Researcher: The site on this target, a stress-response A/B barrel domain-containing protein from Lamiales, is largely helical and mixes greasy side chains with serine, asparagine and aspartate. How does a binder cover the nonpolar patches without leaving polar groups buried and unpaired?

The target sequence: MEGEVKHILLAKFKQGITEDQIEEYIKQYANLVNLVPSMKSFSWGKDVSIENLNEGYTHIFESTFESTQGIADYISHPDHVQYANTLLPQLEKVLVVDYKPTKVHL

The starting minibinder, 90 residues long: QKLSPEERRKLAAEMAKEAKEDGSAFLAYSFYAALREGNLEKARKYVDFLERKYRKAEKKGDLFRYRFYRSLYEDAREDFEKAKEELANQ

Predicted starting complex, target first:
Amino acid sequence: MEGEVKHILLAKFKQGITEDQIEEYIKQYANLVNLVPSMKSFSWGKDVSIENLNEGYTHIFESTFESTQGIADYISHPDHVQYANTLLPQLEKVLVVDYKPTKVHL
Amino acid sequence: QKLSPEERRKLAAEMAKEAKEDGSAFLAYSFYAALREGNLEKARKYVDFLERKYRKAEKKGDLFRYRFYRSLYEDAREDFEKAKEELANQ
């Protein structure tokens, strides 16, 4: 919980990539939880914003790590490297941010 | 050569440690970002890195690292050449 780090990947797939292909890429992404010890969880969703401020990104992927070291371990892990080389050529654009959630006491 | 799941996990941990130690943040993100920007000089560095890795593995008889880096090299080289051709046709 404290020390938790979220790895956020925003994606826009290239024109011509089908929904079935995207589903397969997502399954492979989720499977990294089983292959990379530092990756604790995975979730994703499609953009549902209505303000036209999403910069064209259509998909959001969220992964959780226990530390920034956990992200470093993930980045260098061969299963992640293999997957990144599979996914990234399919993207028209991508944005990655990592952040430590701050709890707000209200 | 078929590795057991446990052998594969051990090897993956070794490879991750090696990637940290050689200072390689050779992230596929940096390569594909460079290609999208038309920065072929930066993109070539990743291709060259992957080639050095698979040739080193070949010399040592390390079949698993050889197949891993050779496969990445071939894919990256293909995408690099496509980007090079696209830039040349502008």

Modeller: It needs both a close fit and well-placed hydrogen-bond partners. All structures and effects on binding here are computed predictions, not laboratory measurements. Each mutant is built on the best design so far, the baseline, and compared with it.

Researcher: What does Ala16Leu do in the binder's helix 1?

Modeller: The modelled interface deteriorates sharply. Ala16 sits against target Ser76 and hydrogen-bonds to it through its own backbone. Leucine touches target Asp73, Ser76 and His77 but loses that bond, suggesting that its bulk prevents a close approach.

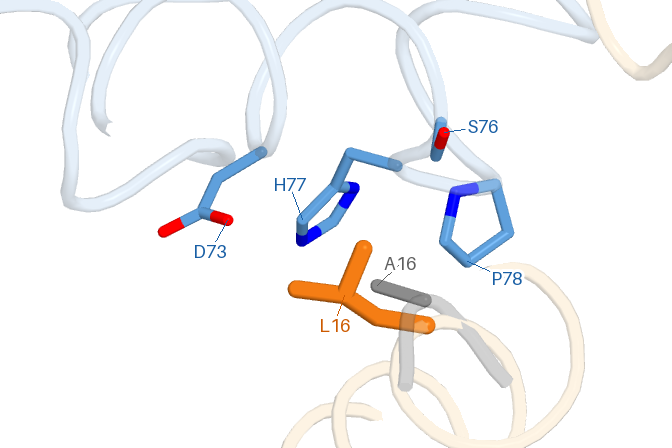
Ala16Leu beside target Asp73, Ser76, His77 and Pro78, with the old side chain gray, the new one orange and target residues blue. The close-ups each come from a single predicted structure, whose polar contacts are dashed; the text goes by what most predictions agree on, which may be fewer bonds.

Researcher: And Phe68Met, in helix 4?

Modeller: It is strongly disfavored by the calculation. Phe68 rests on target Pro78 and Val81, whereas the mutant has no reliable placement on the target. A flexible chain may be a poor substitute for a flat ring.

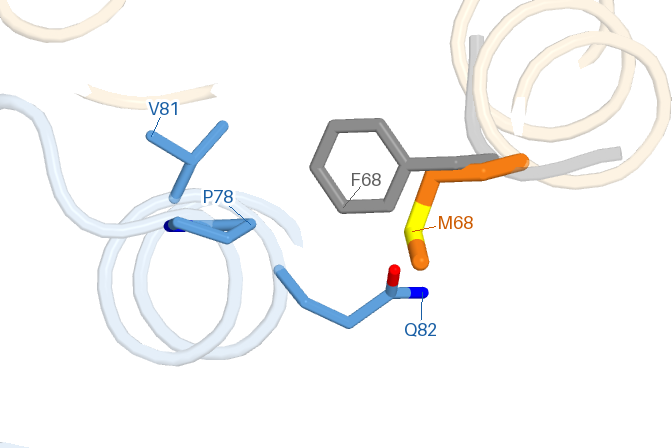
Phe68Met overlaid on the baseline pose, near target Pro78, Val81 and Gln82.

Researcher: What about Phe68Asp?

Modeller: Again the modelled interface deteriorates greatly, and no clear binding mode emerges. A short, charged side chain would probably be costly to bury against target Pro78 and Val81.

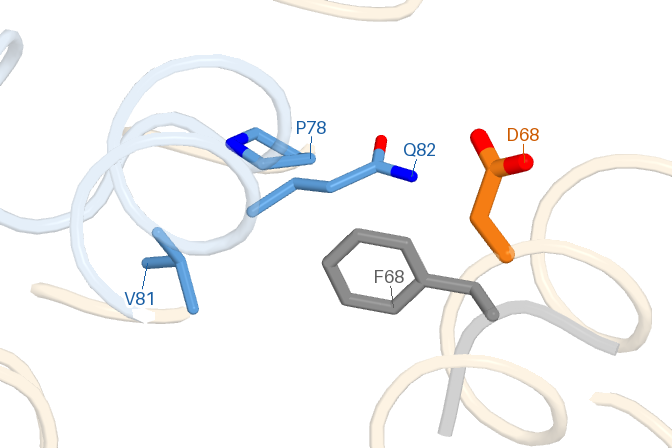
Phe68Asp with target Pro78, Val81 and Gln82.

Researcher: Suppose Ala16Tyr comes with Leu27Met and Tyr32Leu in helix 2.

Modeller: The calculation heavily disfavors that mutant and cannot place it with confidence. In the baseline, Ala16 meets target Ser76, Tyr32 covers target Leu88 and Pro89, and Leu27 has no consistent partner. Crowding and lost ring packing are both plausible, but cannot be separated.

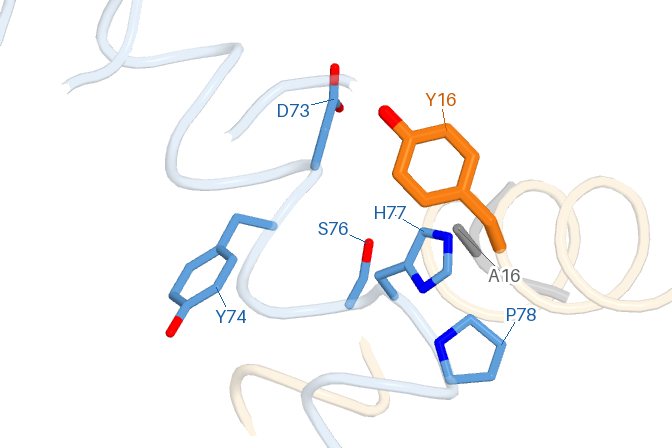
Ala16Tyr among target Asp73, Ser76, His77 and Pro78.

Researcher: How about Lys20Tyr, Tyr46Ile and Phe68Val, in helices 1, 3 and 4?

Modeller: A large deterioration follows, leaving the modelled arrangement uncertain. The swaps remove the groups that form a salt bridge with target Asp73, hydrogen-bond to Asn85 and cover Pro78 and Val81. Any of these losses could matter.

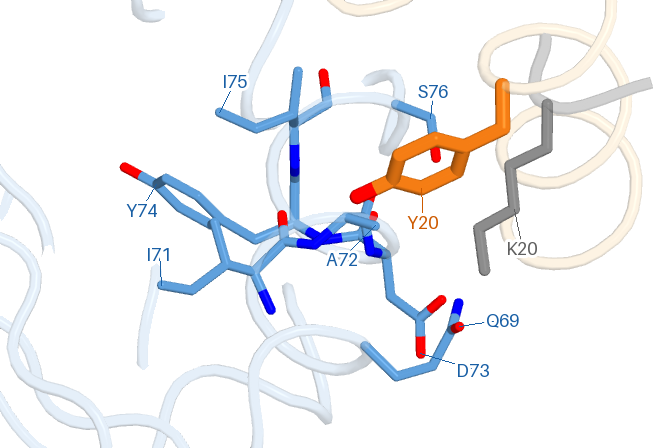
Lys20Tyr overlaid on the baseline pose, near target Ala72, Asp73 and Ser76.

Researcher: What happens with Ala19His, in helix 1?

Modeller: The modelled interface improves, and this mutant becomes the baseline. Alanine only leans on target Ser76, while histidine also hydrogen-bonds to its backbone, which may explain the gain. Binder Lys20 now touches Ser76 too. Meanwhile, binder Arg8 loses its salt bridge to target Asp79, binder Ala16 its backbone bond to Ser76, and binder Tyr29 its contact with target Leu9.

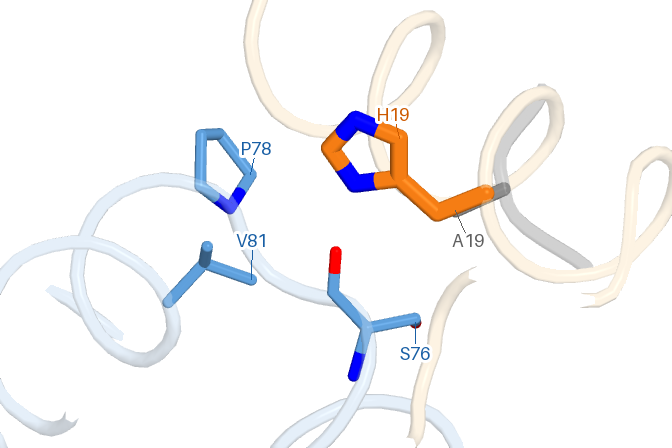
Ala19His with target Ser76, Pro78 and Val81.

Researcher: And Phe26Tyr, in helix 2?

Modeller: The modelled interface is essentially unchanged, so Phe26 stays. Either ring lies against target Ile75, and the hydroxyl appears to add nothing.

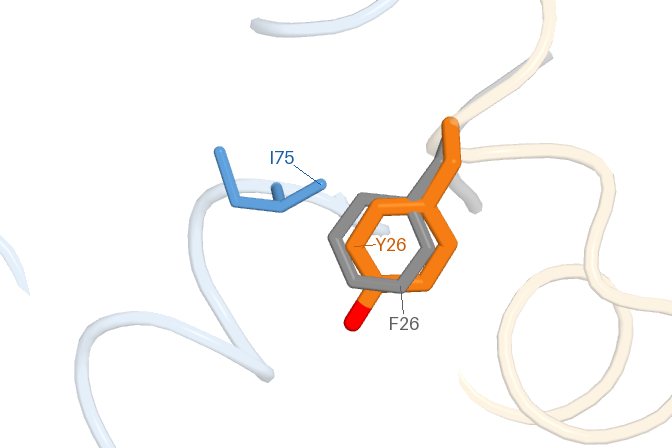
Phe26Tyr beside target Ile75.

Researcher: What of Asp79Glu, in the binder's helix 4?

Modeller: The calculation has no real preference, and aspartate remains. Both acids only graze target Pro89, so the extra length finds no new partner.

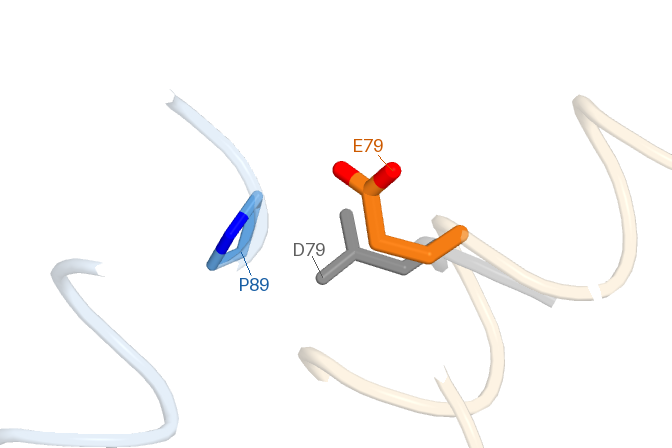
Binder Asp79Glu beside target Pro89.

Researcher: How does Ala25Lys fare in helix 2?

Modeller: It comes out about level in the calculation and is not kept. Ala25 nestles against target Ile75 and Ser76, while lysine makes no lasting contact. Binder Phe26 picks up target Ser76 and Val81, perhaps compensating.

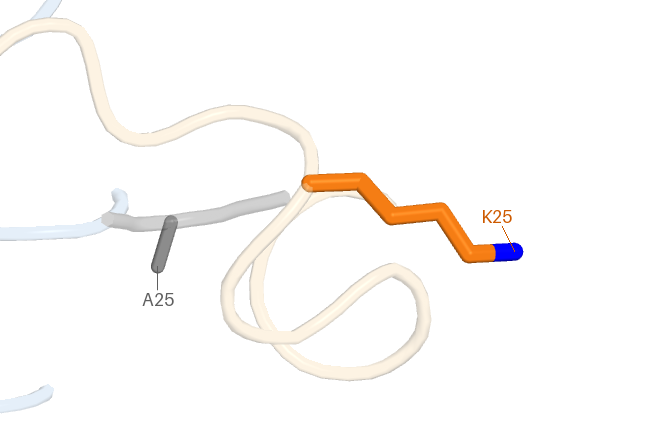
Ala25Lys, with the old binder overlaid on the new pose and no target residue near enough to draw.

Researcher: Take Arg8Ala and Arg9Glu in helix 1, together with Tyr46Phe.

Modeller: The modelled interface deteriorates badly, with no dependable docking geometry. Neither arginine steadily engages the target in the baseline, but Tyr46 hydrogen-bonds to target Asn85. Its missing hydroxyl is one suspect, and the shift toward negative charge is another.

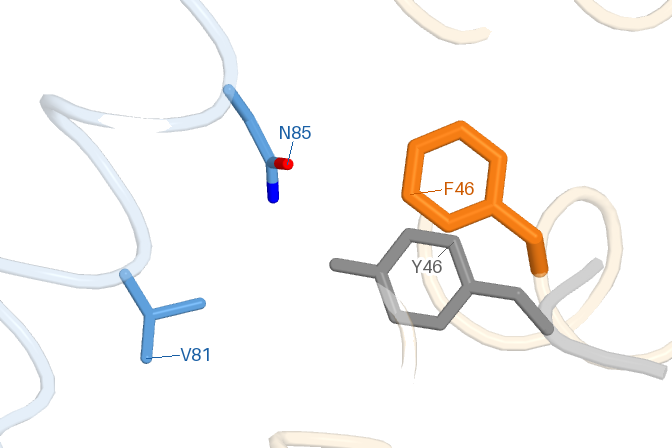
Tyr46Phe with target Val81 and Asn85.

Researcher: What about Met15Ile in helix 1, with Tyr32Asn and Arg36Ser in helix 2?

Modeller: This set is strongly disfavored by the calculation, and its position on the target is unresolved. Beforehand, Met15 touches target Pro78, Tyr32 covers target Leu88 and Pro89, and Arg36 hydrogen-bonds to that leucine's backbone. The shorter replacements may not reach, though no swap can be singled out.

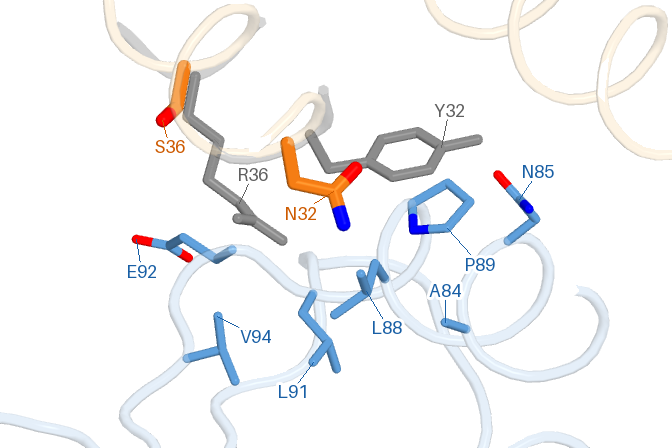
Tyr32Asn and Arg36Ser overlaid on the baseline pose, near target Asn85, Leu88 and Pro89.

Researcher: And Tyr46Arg alone?

Modeller: The modelled interface deteriorates severely. Tyrosine hydrogen-bonds to target Asn85, but arginine yields no trustworthy complex. Since arginine can also donate hydrogen bonds, the position probably calls for tyrosine's particular shape or its neutral hydroxyl.

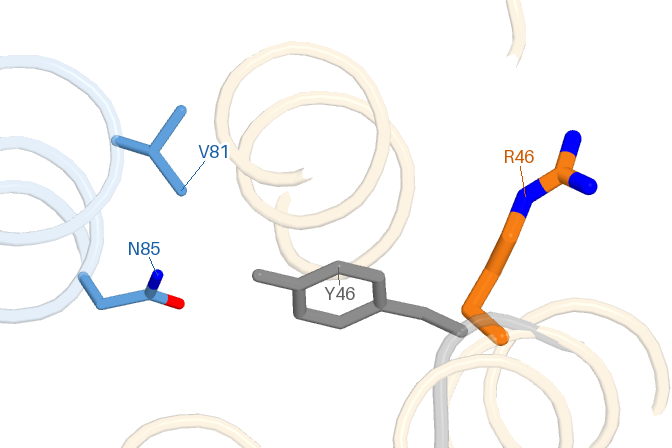
Tyr46Arg overlaid on the baseline pose, near target Val81 and Asn85.

Researcher: What comes of Lys20Arg and Phe68Tyr, with Ala28Ser in helix 2?

Modeller: The mutant is favored by the calculation, and all three swaps join His19 in the baseline. Arg20 keeps the salt bridge to target Asp73 and adds a hydrogen bond to Ser76. Ser28 hydrogen-bonds to target Asn85, which alanine only brushed. Tyr68 stays on target Pro78, bonds to its backbone and trades contact with Val81 for Gln82. Binder Ala16 also regains its backbone bond to target Ser76. These modest changes seem to satisfy polar groups while preserving the fit, but the credit cannot be divided.

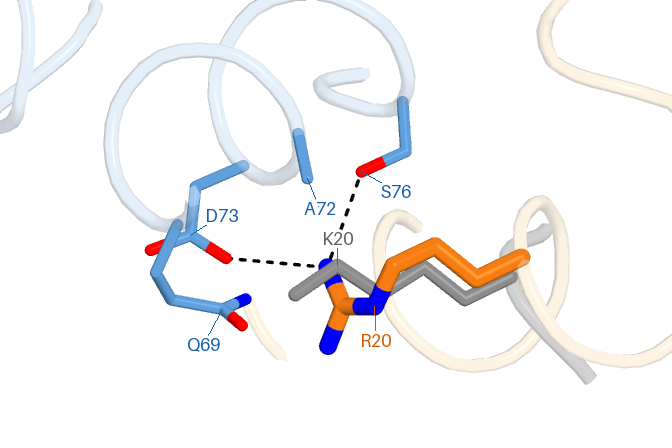
Lys20Arg with target Gln69, Ala72, Asp73 and Ser76.

Researcher: How about Leu72Ala, in helix 4?

Modeller: The modelled interface deteriorates steeply. Leucine fits against target Gln82 and Asn85, whereas alanine scarcely reaches Asn85. The likely cost is a gap, since even polar residues offer surface for packing.

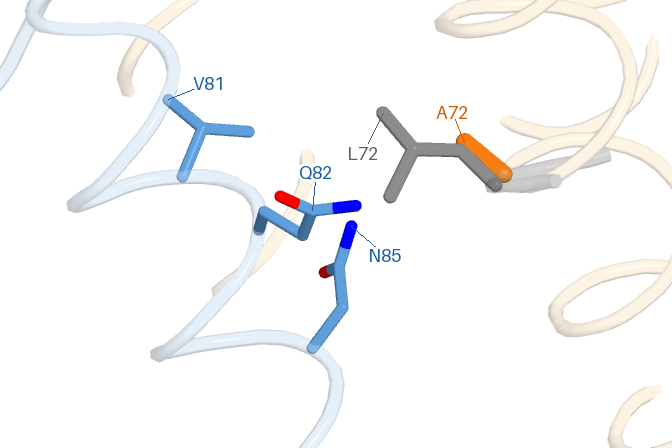
Leu72Ala with target Val81, Gln82 and Asn85.

Researcher: And Tyr68Trp?

Modeller: It is disfavored by the calculation. Tryptophan covers target Pro78 and Val81 and hydrogen-bonds to Gln82, but gives up tyrosine's bond to the Pro78 backbone. The larger ring apparently fits, with its donor less usefully placed.

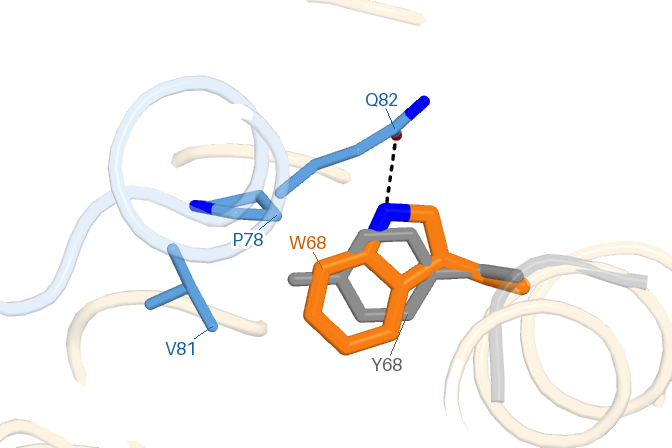
Tyr68Trp with target Pro78, Val81 and Gln82.

Researcher: Consider Ala12Pro and His19Phe in helix 1, plus Ser71Ala in helix 4.

Modeller: The modelled interface deteriorates greatly, and no convincing pose remains. In the baseline, Ala12 meets target His77 and Pro78, His19 bonds to the target's Ser76 backbone, and Ser71 skims target Gln82. Proline can distort a helix and phenylalanine cannot make histidine's bond, so either might contribute.

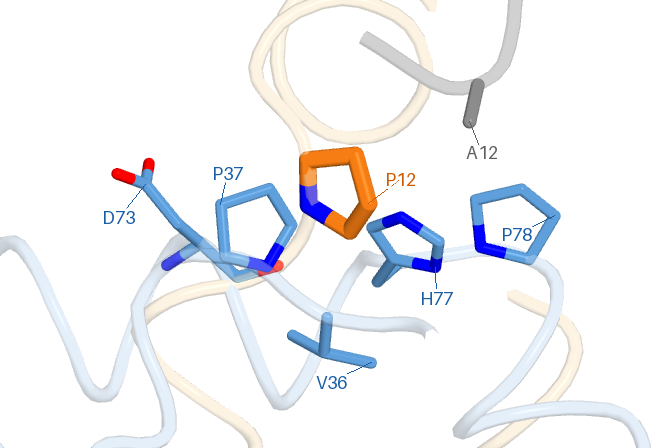
Ala12Pro overlaid on the baseline pose, near target Asp73, His77 and Pro78.

Researcher: What do His19Leu, Arg36Glu and Asp79Gln do together?

Modeller: The calculation strongly disfavors them. Leu19 loses the backbone bond and only grazes target Ser76 and Val81, while Gln79 loses a faint contact with target Pro89. Glu36 replaces glancing contacts with a salt bridge to target Lys14, which does not rescue the mutant. Losing histidine is a plausible cause, though it is not isolated.

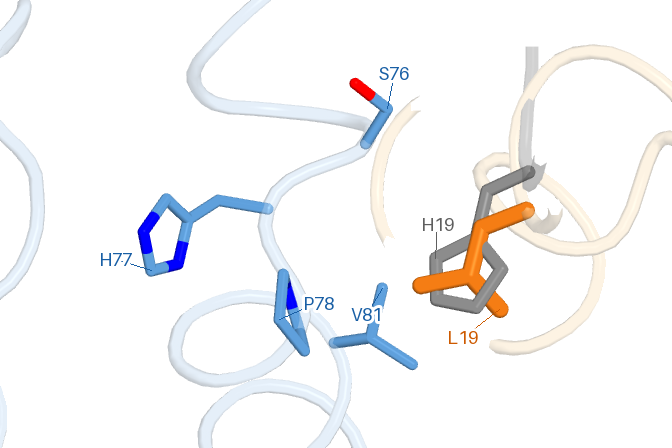
His19Leu with target Ser76, His77, Pro78 and Val81.

Researcher: And Arg36Asn by itself?

Modeller: The modelled interface holds about steady, and arginine stays. In this baseline Arg36 only brushes target Leu88, Leu91, Glu92 and Val94, and asparagine merely skims target Lys14. The position looks peripheral.

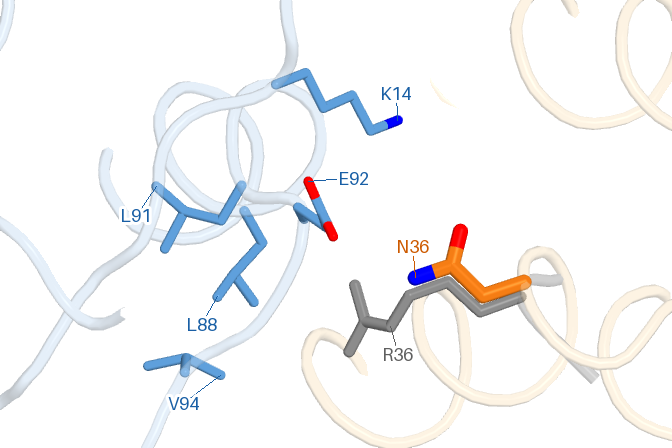
Arg36Asn with target Lys14, Leu88, Leu91, Glu92 and Val94.

Researcher: What about Ser28Phe, Tyr32Gly and Leu72Asn?

Modeller: That combination is heavily disfavored by the calculation. Phe28 lies against target His80, Ala84, Asn85 and Leu88 but forfeits serine's hydrogen bond. Gly32 abandons tyrosine's packing on target Asn85, Leu88 and Pro89, and Asn72 retains only target Gln82. Binder Arg8 regains its salt bridge to target Asp79 and binder Tyr46 presses on Asn85, yet binder Ala25 and Phe26 lose their hold around target Ile75. This suggests a shifted fit, with no single swap identifiable as the cause.

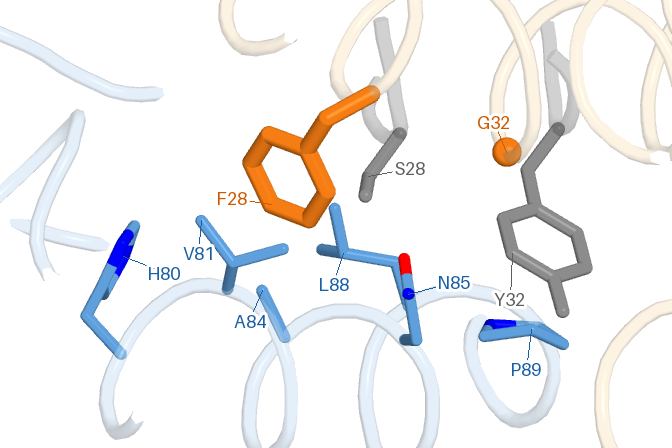
Ser28Phe and Tyr32Gly near target His80, Ala84, Asn85, Leu88 and Pro89.

Researcher: Which design comes out best overall?

Modeller: The one carrying Ala19His, Lys20Arg, Ala28Ser and Phe68Tyr. Its modelled interface improves greatly on the starting design's and is confidently predicted.

Its sequence: QKLSPEERRKLAAEMAKEHREDGSAFLSYSFYAALREGNLEKARKYVDFLERKYRKAEKKGDLFRYRYYRSLYEDAREDFEKAKEELANQ

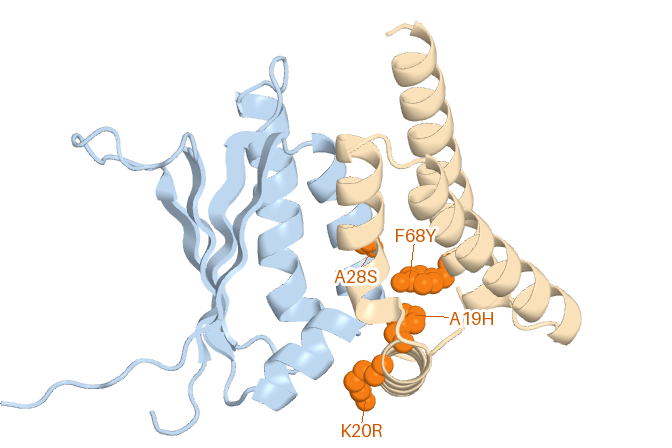
The whole final complex, with the target pale blue, the binder pale orange and side chains that differ from the start as orange spheres.

Researcher: So what does this target want from a binder?

Modeller: The predictions favor close packing combined with hydrogen bonds around target Ser76, Pro78 and Asn85. On binder helix 1, that means a small residue at 16 and histidine at 19 to reach the target backbone. Alongside them, binder Ala12 and Met15 meet Pro78, and binder Arg20 offers a positive charge to target Asp73.

At binder position 68, they favor an aromatic ring over target Pro78, with tyrosine ahead of tryptophan. Around target Asn85, they favor binder Tyr46 for hydrogen bonding and Leu72 for nonpolar bulk. A small polar residue at binder position 28 and a ring at 32, over target Leu88 and Pro89, complete that patch, although the evidence for these two, as for positions 12, 15 and 20, comes only from combined swaps.

The swaps tried singly at binder positions 25, 26, 36 and 79 make little predicted difference. What the calculation advises against is bulk at 16, arginine at 46, loss of the ring at 68 and trimming 72 to alanine.